User: How does a small helical protein hold a patch that is part greasy, part acidic, and built mostly from loops? Nonpolar side chains want to be buried there, while the charged and polar groups beside them lose water and need partners. The target is the EfeO-type cupredoxin-like domain-containing protein from Euryarchaeota, and the binder is a 70-residue minibinder. The structures here are models, and whether an edit strengthens, weakens or maintains binding is likewise a computed judgement, not a measurement.
Target sequence: MTPDTAAAQAARSVTINIVAVDMAFDTDTITVPAGAEVTINLDNQDDSVPHNVSFYTDSSAARAIFIGDLITGPDKVTQTFTAPAEPGTYFFQCDVHPFMSGAFIVE
Starting binder sequence: DLLERSIAIFKEESKNMKPKLLANYFKKMVLFFKEKHPELFEEYKEELKALFEYLKKDNPEYFNDPSYLN

In silico complex, binder last:
């Protein structure tokens, strides 16, 4: 086995804290290293309103990178996934409220 | 279509939502479609105006400026 085909792993663990409040995320951008193990801490502060954070290859939401659990506020959830190996600009959203979205930057 | 589904979700969620949050939600939904899907906004514009007036009847303090619906 050769380590370089396991991809010159730039992989790191990164933790992203994101808040959903007043029908908005507290950021329009999430930036992580390529191939990182991403931990998402979602804090849903909207009482009786379901939110999640899902990650897609682009704004069509046709191809999922990670589909987050829907939680009804006030509540919190911690979830993990592996970021794409290819740097680029991807997409994140709340699946039930499409105006809650932003850029998922992988660098 | 996406706006038809968004309106249906809004109506269901509005049943248990406090008026200020409800008004902010409605405005954000409308502005999103005006910007990103203007053809859908134009198709549903009169339904959205009617919904605004319906919500205004019980919540006049928070549904007092319809200008963003134009």
């Amino acid at each position: 086995m050769t380590p370089d085909t396991a991809a010159a792993q730039a992989a790191r663990s990164v933790t992203i804290n994101i808040v959903a409040v007043d029908m908005a995320f507290d950021t329009d951008t999430i930036t992580v290293p390529a191939g990182a193990e991403v931990t998402i801490n979602l804090d849903n502060q909207d009482d009786s309103v379901p939110h999640n954070v899902s990650f897609y290859t682009d704004s069509s939401a046709a191809r999922a990178i990670f589909i987050g659990d829907l939680i009804t506020g006030p509540d919190k959830v911690t979830q993990t996934f592996t970021a794409p190996a290819e740097p680029g600009t991807y997409f994140f959203q709340c699946d039930v409220h499409p105006f809650m979205s932003g850029a998922f930057i992988v660098e | 279509d996406l706006l038809e589904r968004s309106i249906a979700i809004f109506k269901e969620e509005s049943k248990n939502m406090k008026p200020k949050l409800l008004a902010n939600y409605f405005k954000k939904m409308v502005l999103f479609f005006k910007e990103k899907h203007p053809e859908l906004f134009e198709e549903y514009k009169e339904e959205l105006k009617a919904l605004f007036e319906y919500l205004k009847k019980d919540n006049p303090e928070y549904f007092n400026d319809p200008s963003y619906l134009n």
What holds the starting design in place?

Model: In the model, mostly helix 2 of the binder. Its L21 sits against target D22 and M23, N24 hydrogen-bonds D22, and Y25 covers M23, H97 and F99. K28 hydrogen-bonds the backbone of D22 and lies along M23 and F99; M29 also meets F99, and F32 covers P98 and F99. From helix 1, E13 contacts and hydrogen-bonds H97. This design is the first incumbent.

User: I'd be much obliged if you could tell me whether M17S improves the affinity of this binder for the target.

Model: No, predicted affinity drops, and by a large margin. M17 sits in the loop between helices 1 and 2, where it makes only slight contact with target V49. With S17 the model no longer settles on a trustworthy pose. Serine is smaller and polar, so it probably offers V49 less, though so slight a contact hardly accounts for so large a loss. The incumbent stays.

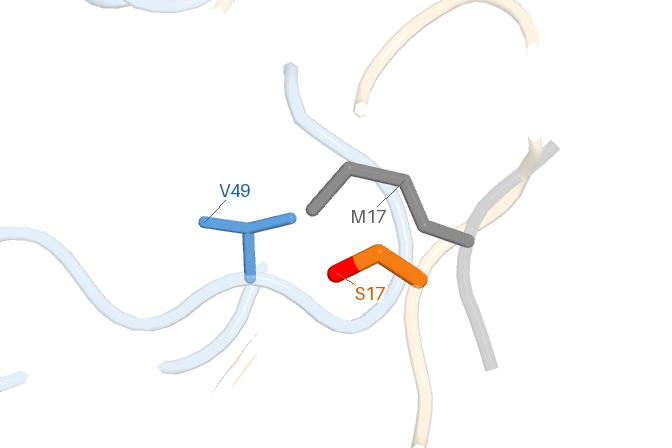
M17S beside target V49, with the old side chain in gray, the new one in orange and the target in blue. The close-ups each come from a single predicted structure, whose polar contacts are dashed; only those that persist from model to model count as bonds in the text.

User: Briefly: E42K and binding?

Model: No effect, by prediction. E42 is on helix 3 and has no lasting contact with the target, and neither does K42. Even a reversal of charge seems to matter little this far from the interface. The incumbent is unchanged.

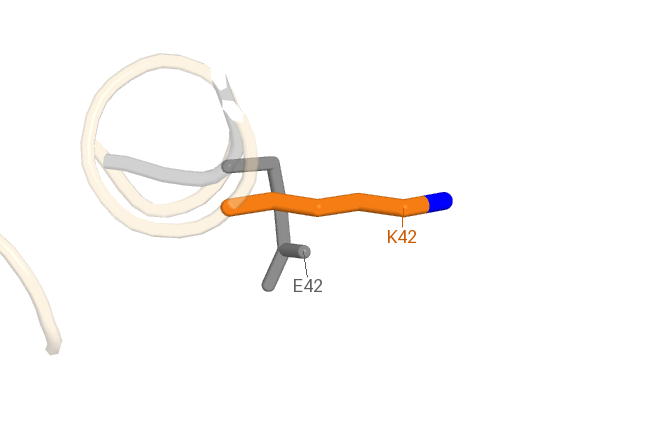
E42K on helix 3, with no target residue close enough to be drawn.

User: I was wondering whether you might tell me if the F32H change makes this binder a weaker binder of the target.

Model: Yes, a weaker binder, according to the prediction. F32, on helix 2, lies against target P98 and F99. The H32 variant yields no pose worth trusting, so its contacts can't be read. Histidine is aromatic too, but smaller and more polar, which probably suits this nonpolar pair less well. The swap is dropped.

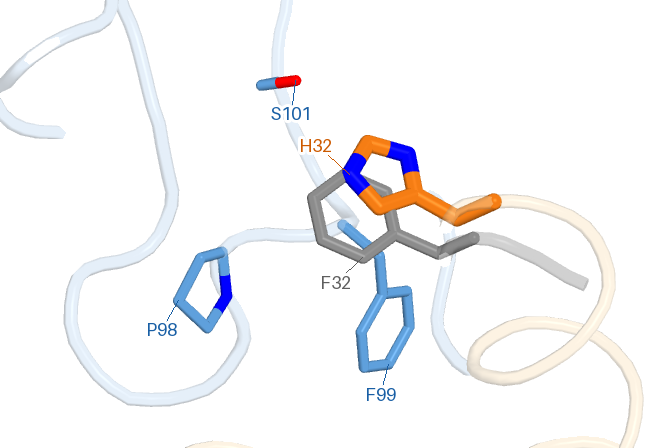
F32H near target P98, F99 and S101.

User: Would K28L be considered an affinity-maturing change?

Model: No, it is predicted to erode affinity. K28 on helix 2 does two jobs in the incumbent: it hydrogen-bonds the backbone of target D22, and it lies along M23 and F99. Leucine could still offer a nonpolar surface, but it has no charge and cannot make the hydrogen bond, a likely reason for the loss. The L28 variant has no reliable pose to check this against, and K28 remains.

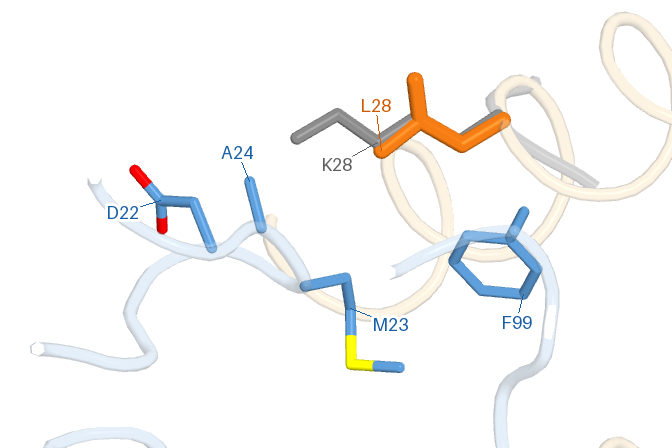
K28L near target D22, M23, A24 and F99.

User: I'd be much obliged if you could tell me whether Y44H improves the affinity of this binder for the target.

Model: No, predicted affinity is steady. Y44 is on helix 3, away from the target, and neither the tyrosine nor the histidine makes a lasting contact. With nothing at the interface altered, a flat result is what one would expect. The incumbent carries on as it was.

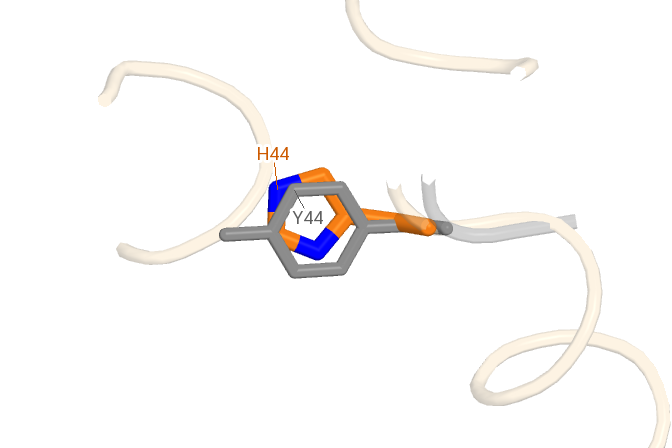
Y44H on helix 3, with no target residue close enough to be drawn.

User: Briefly: L21M and binding?

Model: No effect, as predicted. L21, near the start of helix 2, rests on target D22 and M23; in the variant, M21 rests on D46 instead. Both side chains are nonpolar and similar in bulk, which may be why the shift costs nothing. It gains nothing either, so L21 stays.

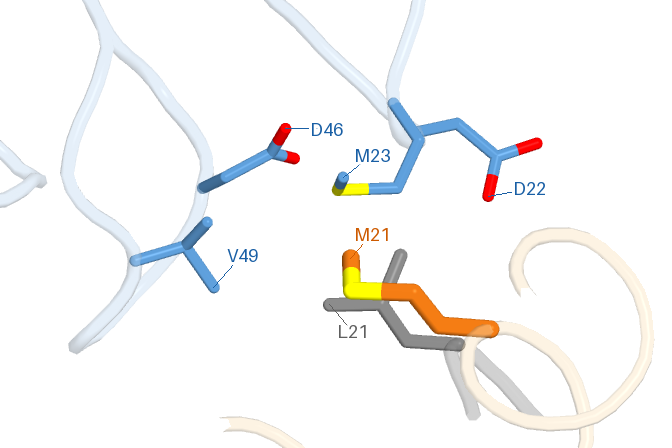
L21M near target D22, M23, D46 and V49.

User: I was wondering whether you might tell me if the F32L change makes this binder a weaker binder of the target.

Model: Yes, a much weaker one by prediction. F32 covers target P98 and F99, and with L32 the model loses confidence in how the two proteins meet. Leucine is nonpolar but lacks the aromatic ring. Taken with F32H, this suggests that the position needs a side chain both aromatic and nonpolar. F32 is kept.

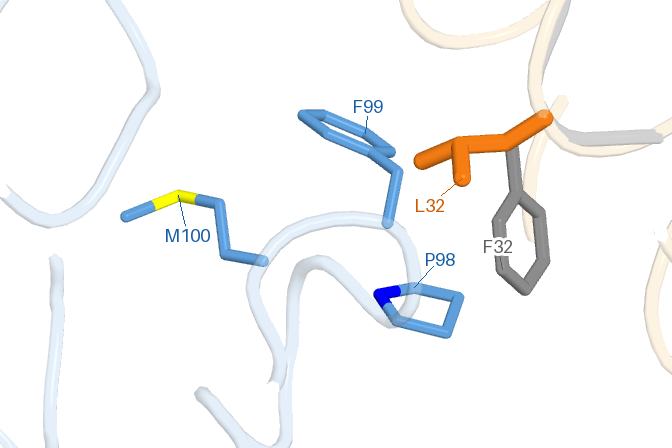
F32L laid onto the earlier design's pose, near target P98, F99 and M100.

User: Would L2Y and S6N, made together, be considered an affinity-maturing change?

Model: Yes, the pair is predicted to mature affinity, and both swaps join the incumbent. They sit on helix 1. L2 only grazed target P98, whereas Y2 lies firmly against it; S6 also grazed P98, and N6 makes light contact with both V96 and P98. Tyrosine's larger aromatic surface plausibly helps, but the swaps came together, so neither can be credited alone. Elsewhere N24 loses some of its contact with D22.

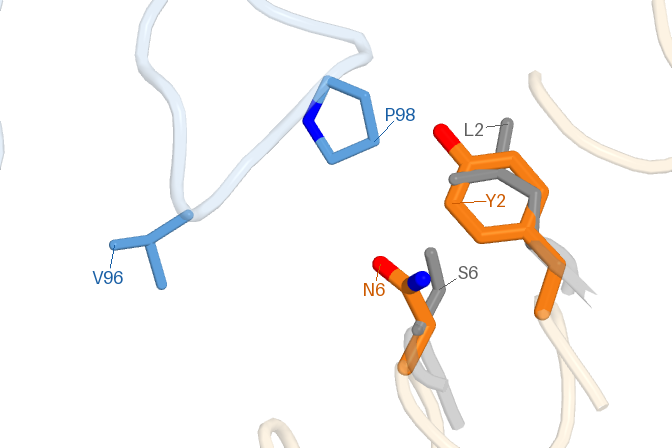
L2Y and S6N near target V96 and P98.

User: On that new incumbent, I'd be much obliged if you could tell me whether E13D with L21I improves the affinity of this binder for the target.

Model: No, predicted affinity drops a long way. In the incumbent, E13 on helix 1 touches target P50 and H97 and hydrogen-bonds H97, while L21 covers D22, M23 and D46. The double variant has no dependable pose. Aspartate is shorter than glutamate and may not reach as far, but the two swaps can't be separated, so the blame stays open. Neither is kept.

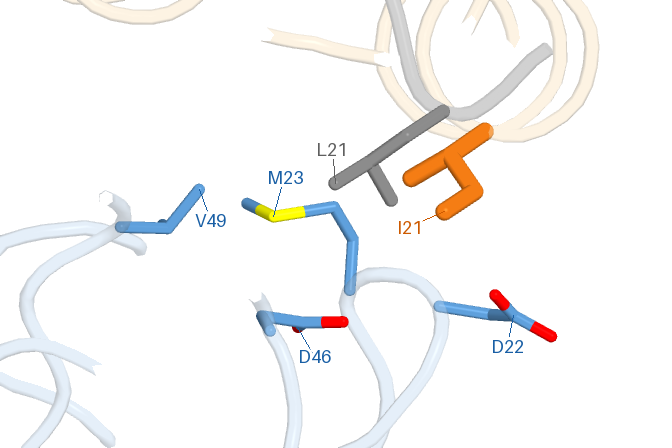
L21I near target D22, M23, D46 and V49.

User: Briefly: L21N and binding?

Model: Impairs it, severely, in the prediction. This swap stands alone, so the loss belongs to position 21. L21 covers target D22, M23 and D46, and with N21 no pose can be relied on. Asparagine is polar and gives M23 a poorer nonpolar partner, which is the likely trouble. L21 stays in the incumbent.

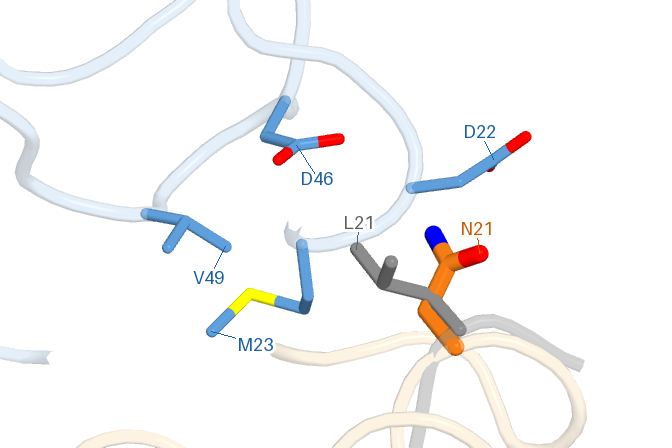
L21N near target D22, M23, D46 and V49.

User: I was wondering whether you might tell me if N16T and Y25S, made together, make this binder a weaker binder of the target.

Model: Yes, a far weaker binder, as modelled. N16, at the end of helix 1, only brushes target S48, while Y25 on helix 2 covers M23, H97 and F99. The variant gives no credible pose. Serine is too small to replace tyrosine's broad aromatic surface, so Y25S is the likelier culprit, but the pairing leaves that unproven. The incumbent is untouched.

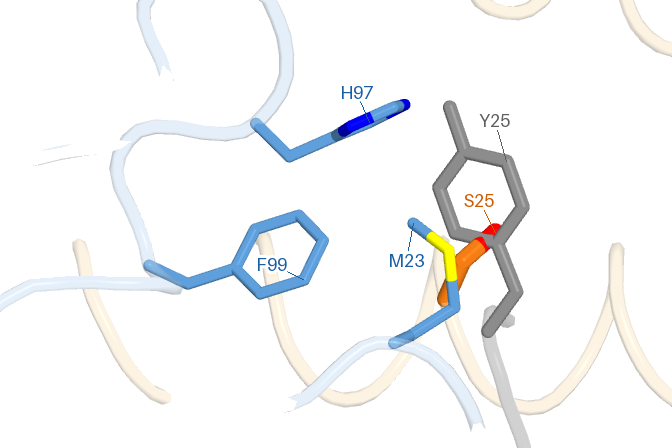
Y25S near target M23, H97 and F99.

User: Would L21I and Y25D, made together, be considered an affinity-maturing change?

Model: No, the pair is predicted to erode affinity badly. L21 covers target D22, M23 and D46, and Y25 covers M23, H97 and F99; after the swaps, the model can't place the binder with confidence. Aspartate is small and brings a negative charge close to acidic D22, which probably hurts. Again the two effects are entangled, and both swaps are discarded.

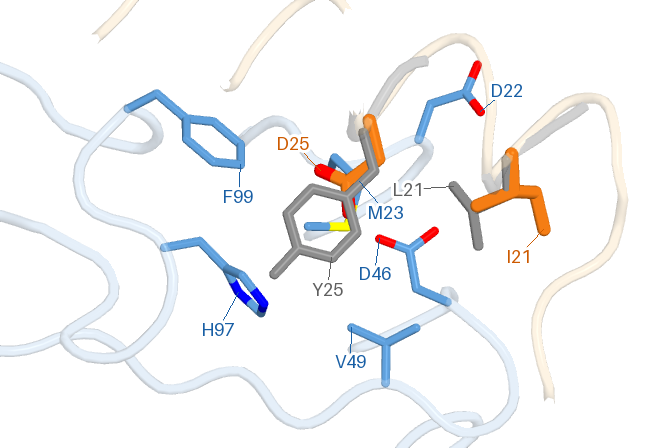
L21I and Y25D laid onto the earlier design's pose, near target D22, M23, D46, V49, H97 and F99.

User: I'd be much obliged if you could tell me whether L21M, now on the incumbent with Y2 and N6, improves the affinity of this binder for the target.

Model: No, predicted affinity is steady, as it was on the starting design. Here M21 keeps all of L21's partners on the target: D22, M23 and D46. One flexible nonpolar side chain seems to stand in for the other. With no gain to carry forward, the incumbent keeps L21.

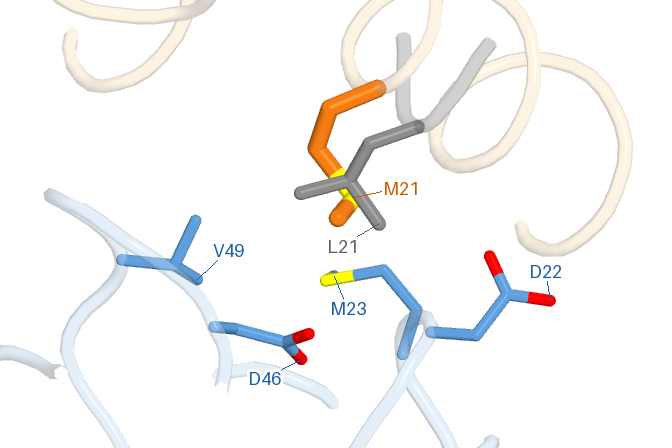
L21M near target D22, M23, D46 and V49.

User: Briefly: N24T and binding?

Model: Improves it, by a large predicted margin, and T24 enters the incumbent. The contacts don't explain why. N24, on helix 2, hydrogen-bonds the backbone of target D22; T24 gives that up and merely skims D22. All one can infer is that the lost hydrogen bond was not essential.

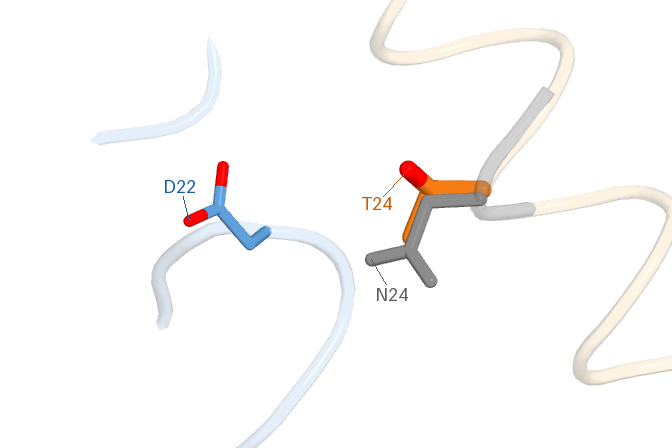
N24T near target D22.

User: I was wondering whether you might tell me if the K28W change makes this binder a weaker binder of the target.

Model: Yes, a far weaker binder, by prediction. K28 hydrogen-bonds the backbone of target D22 and M23 and lies along M23 and F99, but W28 leaves the model without a firm pose. Tryptophan brings plenty of aromatic surface but no positive charge. Leucine lacked that charge too, so lysine's charge beside acidic D22 may be part of what counts. K28 stays.

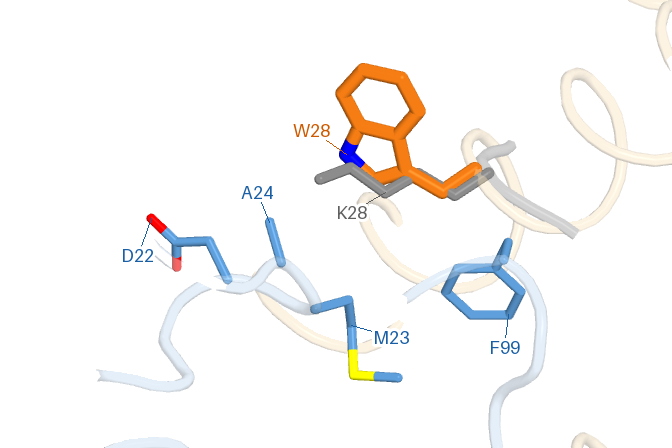
K28W near target D22, M23, A24 and F99.

User: Would E13L be considered an affinity-maturing change?

Model: Yes, it is predicted to mature affinity, and L13 joins the incumbent. E13 touched target P50 and H97 and hydrogen-bonded H97; L13 keeps only P50, a nonpolar partner that probably suits leucine better. Other contacts appear as well: the backbone of N16 hydrogen-bonds S48, T24 reaches M23, and Y25 now hydrogen-bonds H97, so that residue is not left without a polar partner.

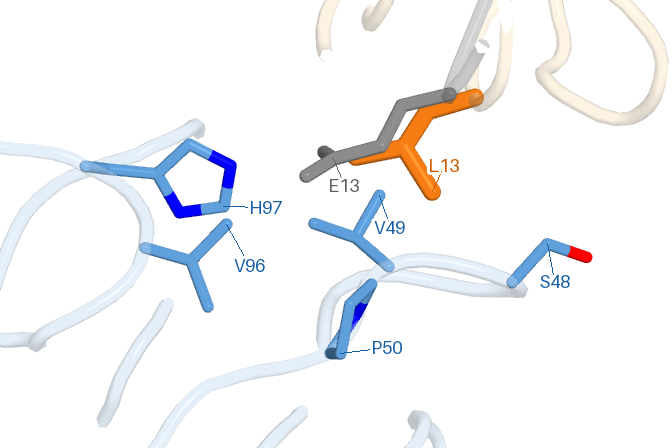
E13L near target S48, V49, P50, V96 and H97.

User: I'd be much obliged if you could tell me whether F32L, on this latest incumbent, improves the affinity of this binder for the target.

Model: No, predicted affinity drops sharply, as it did on the starting design. F32 still covers target P98 and F99, and L32 again leaves no pose to trust. The improvements made elsewhere don't compensate for losing the ring, which fits the idea that this position needs an aromatic, nonpolar side chain. F32 stays.

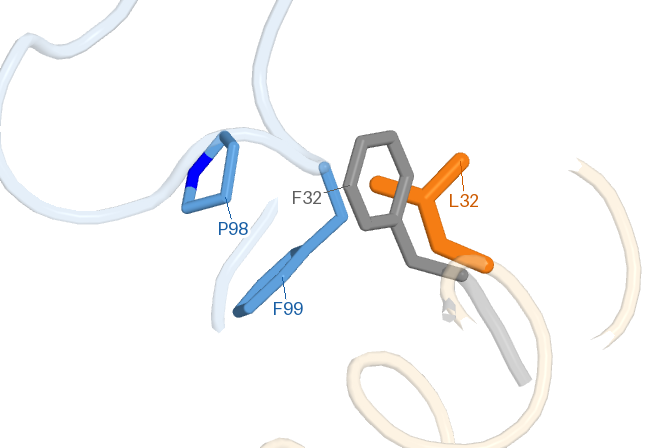
F32L laid onto the earlier design's pose, near target P98 and F99.

User: Which design comes out best overall, then?

Model: The incumbent carrying L2Y, S6N, E13L and N24T, predicted to bind far better than the starting design. Its modelled interface is a confident one, though whether it binds in reality is unknown.
Final binder sequence: DYLERNIAIFKELSKNMKPKLLATYFKKMVLFFKEKHPELFEEYKEELKALFEYLKKDNPEYFNDPSYLN

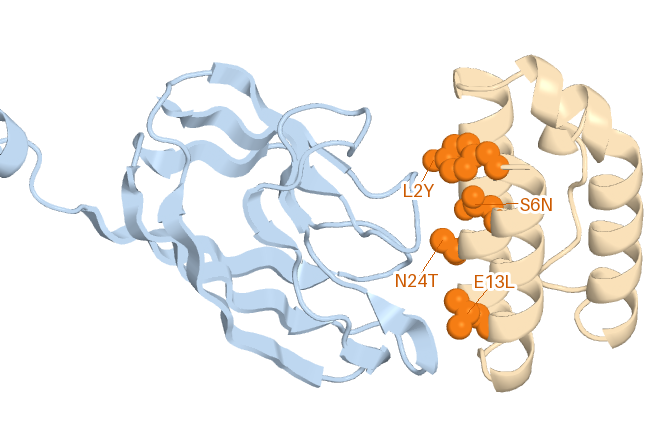
The whole final complex, with the target in pale blue, the binder in pale orange and the side chains that differ from the start as orange spheres.

User: And what does this target want from a binder?

Model: The predictions favor a nonpolar core on helix 2 with a few well-placed polar contacts. Position 32 wants phenylalanine against target P98 and F99; histidine and leucine both fail there. Position 28 wants lysine, which bonds the backbone of D22 while lying along M23 and F99; neither leucine nor tryptophan replaces it.

Position 21 wants a flexible nonpolar side chain, leucine or methionine, and not asparagine. Isoleucine was only tried alongside other swaps, so its own effect is unknown. Position 25 appears to want tyrosine, which meets M23, H97 and F99. Serine and aspartate both came with large losses, but each had a companion swap.

On helix 1, leucine at 13 is favored over glutamate, against P50. Tyrosine at 2 and asparagine at 6, both resting on P98, are favored as a pair. In the loop, methionine at 17 is worth keeping beside V49, since serine is predicted to cost a great deal. Next to it, K18 forms a salt bridge with D47 in the final model, though no swap tests it. Threonine at 24 is strongly favored over asparagine, for reasons the contacts don't show.

What to avoid, then, is trimming or adding polarity to the side chains that cover M23, P98 and F99, or giving up the lysine beside D22. Nor should one expect much from helix 3 at positions 42 and 44, where the swaps tried touch nothing and change nothing. A hydrogen bond is not worth keeping for its own sake either: the predictions improve when those made by N24 and E13 are lost.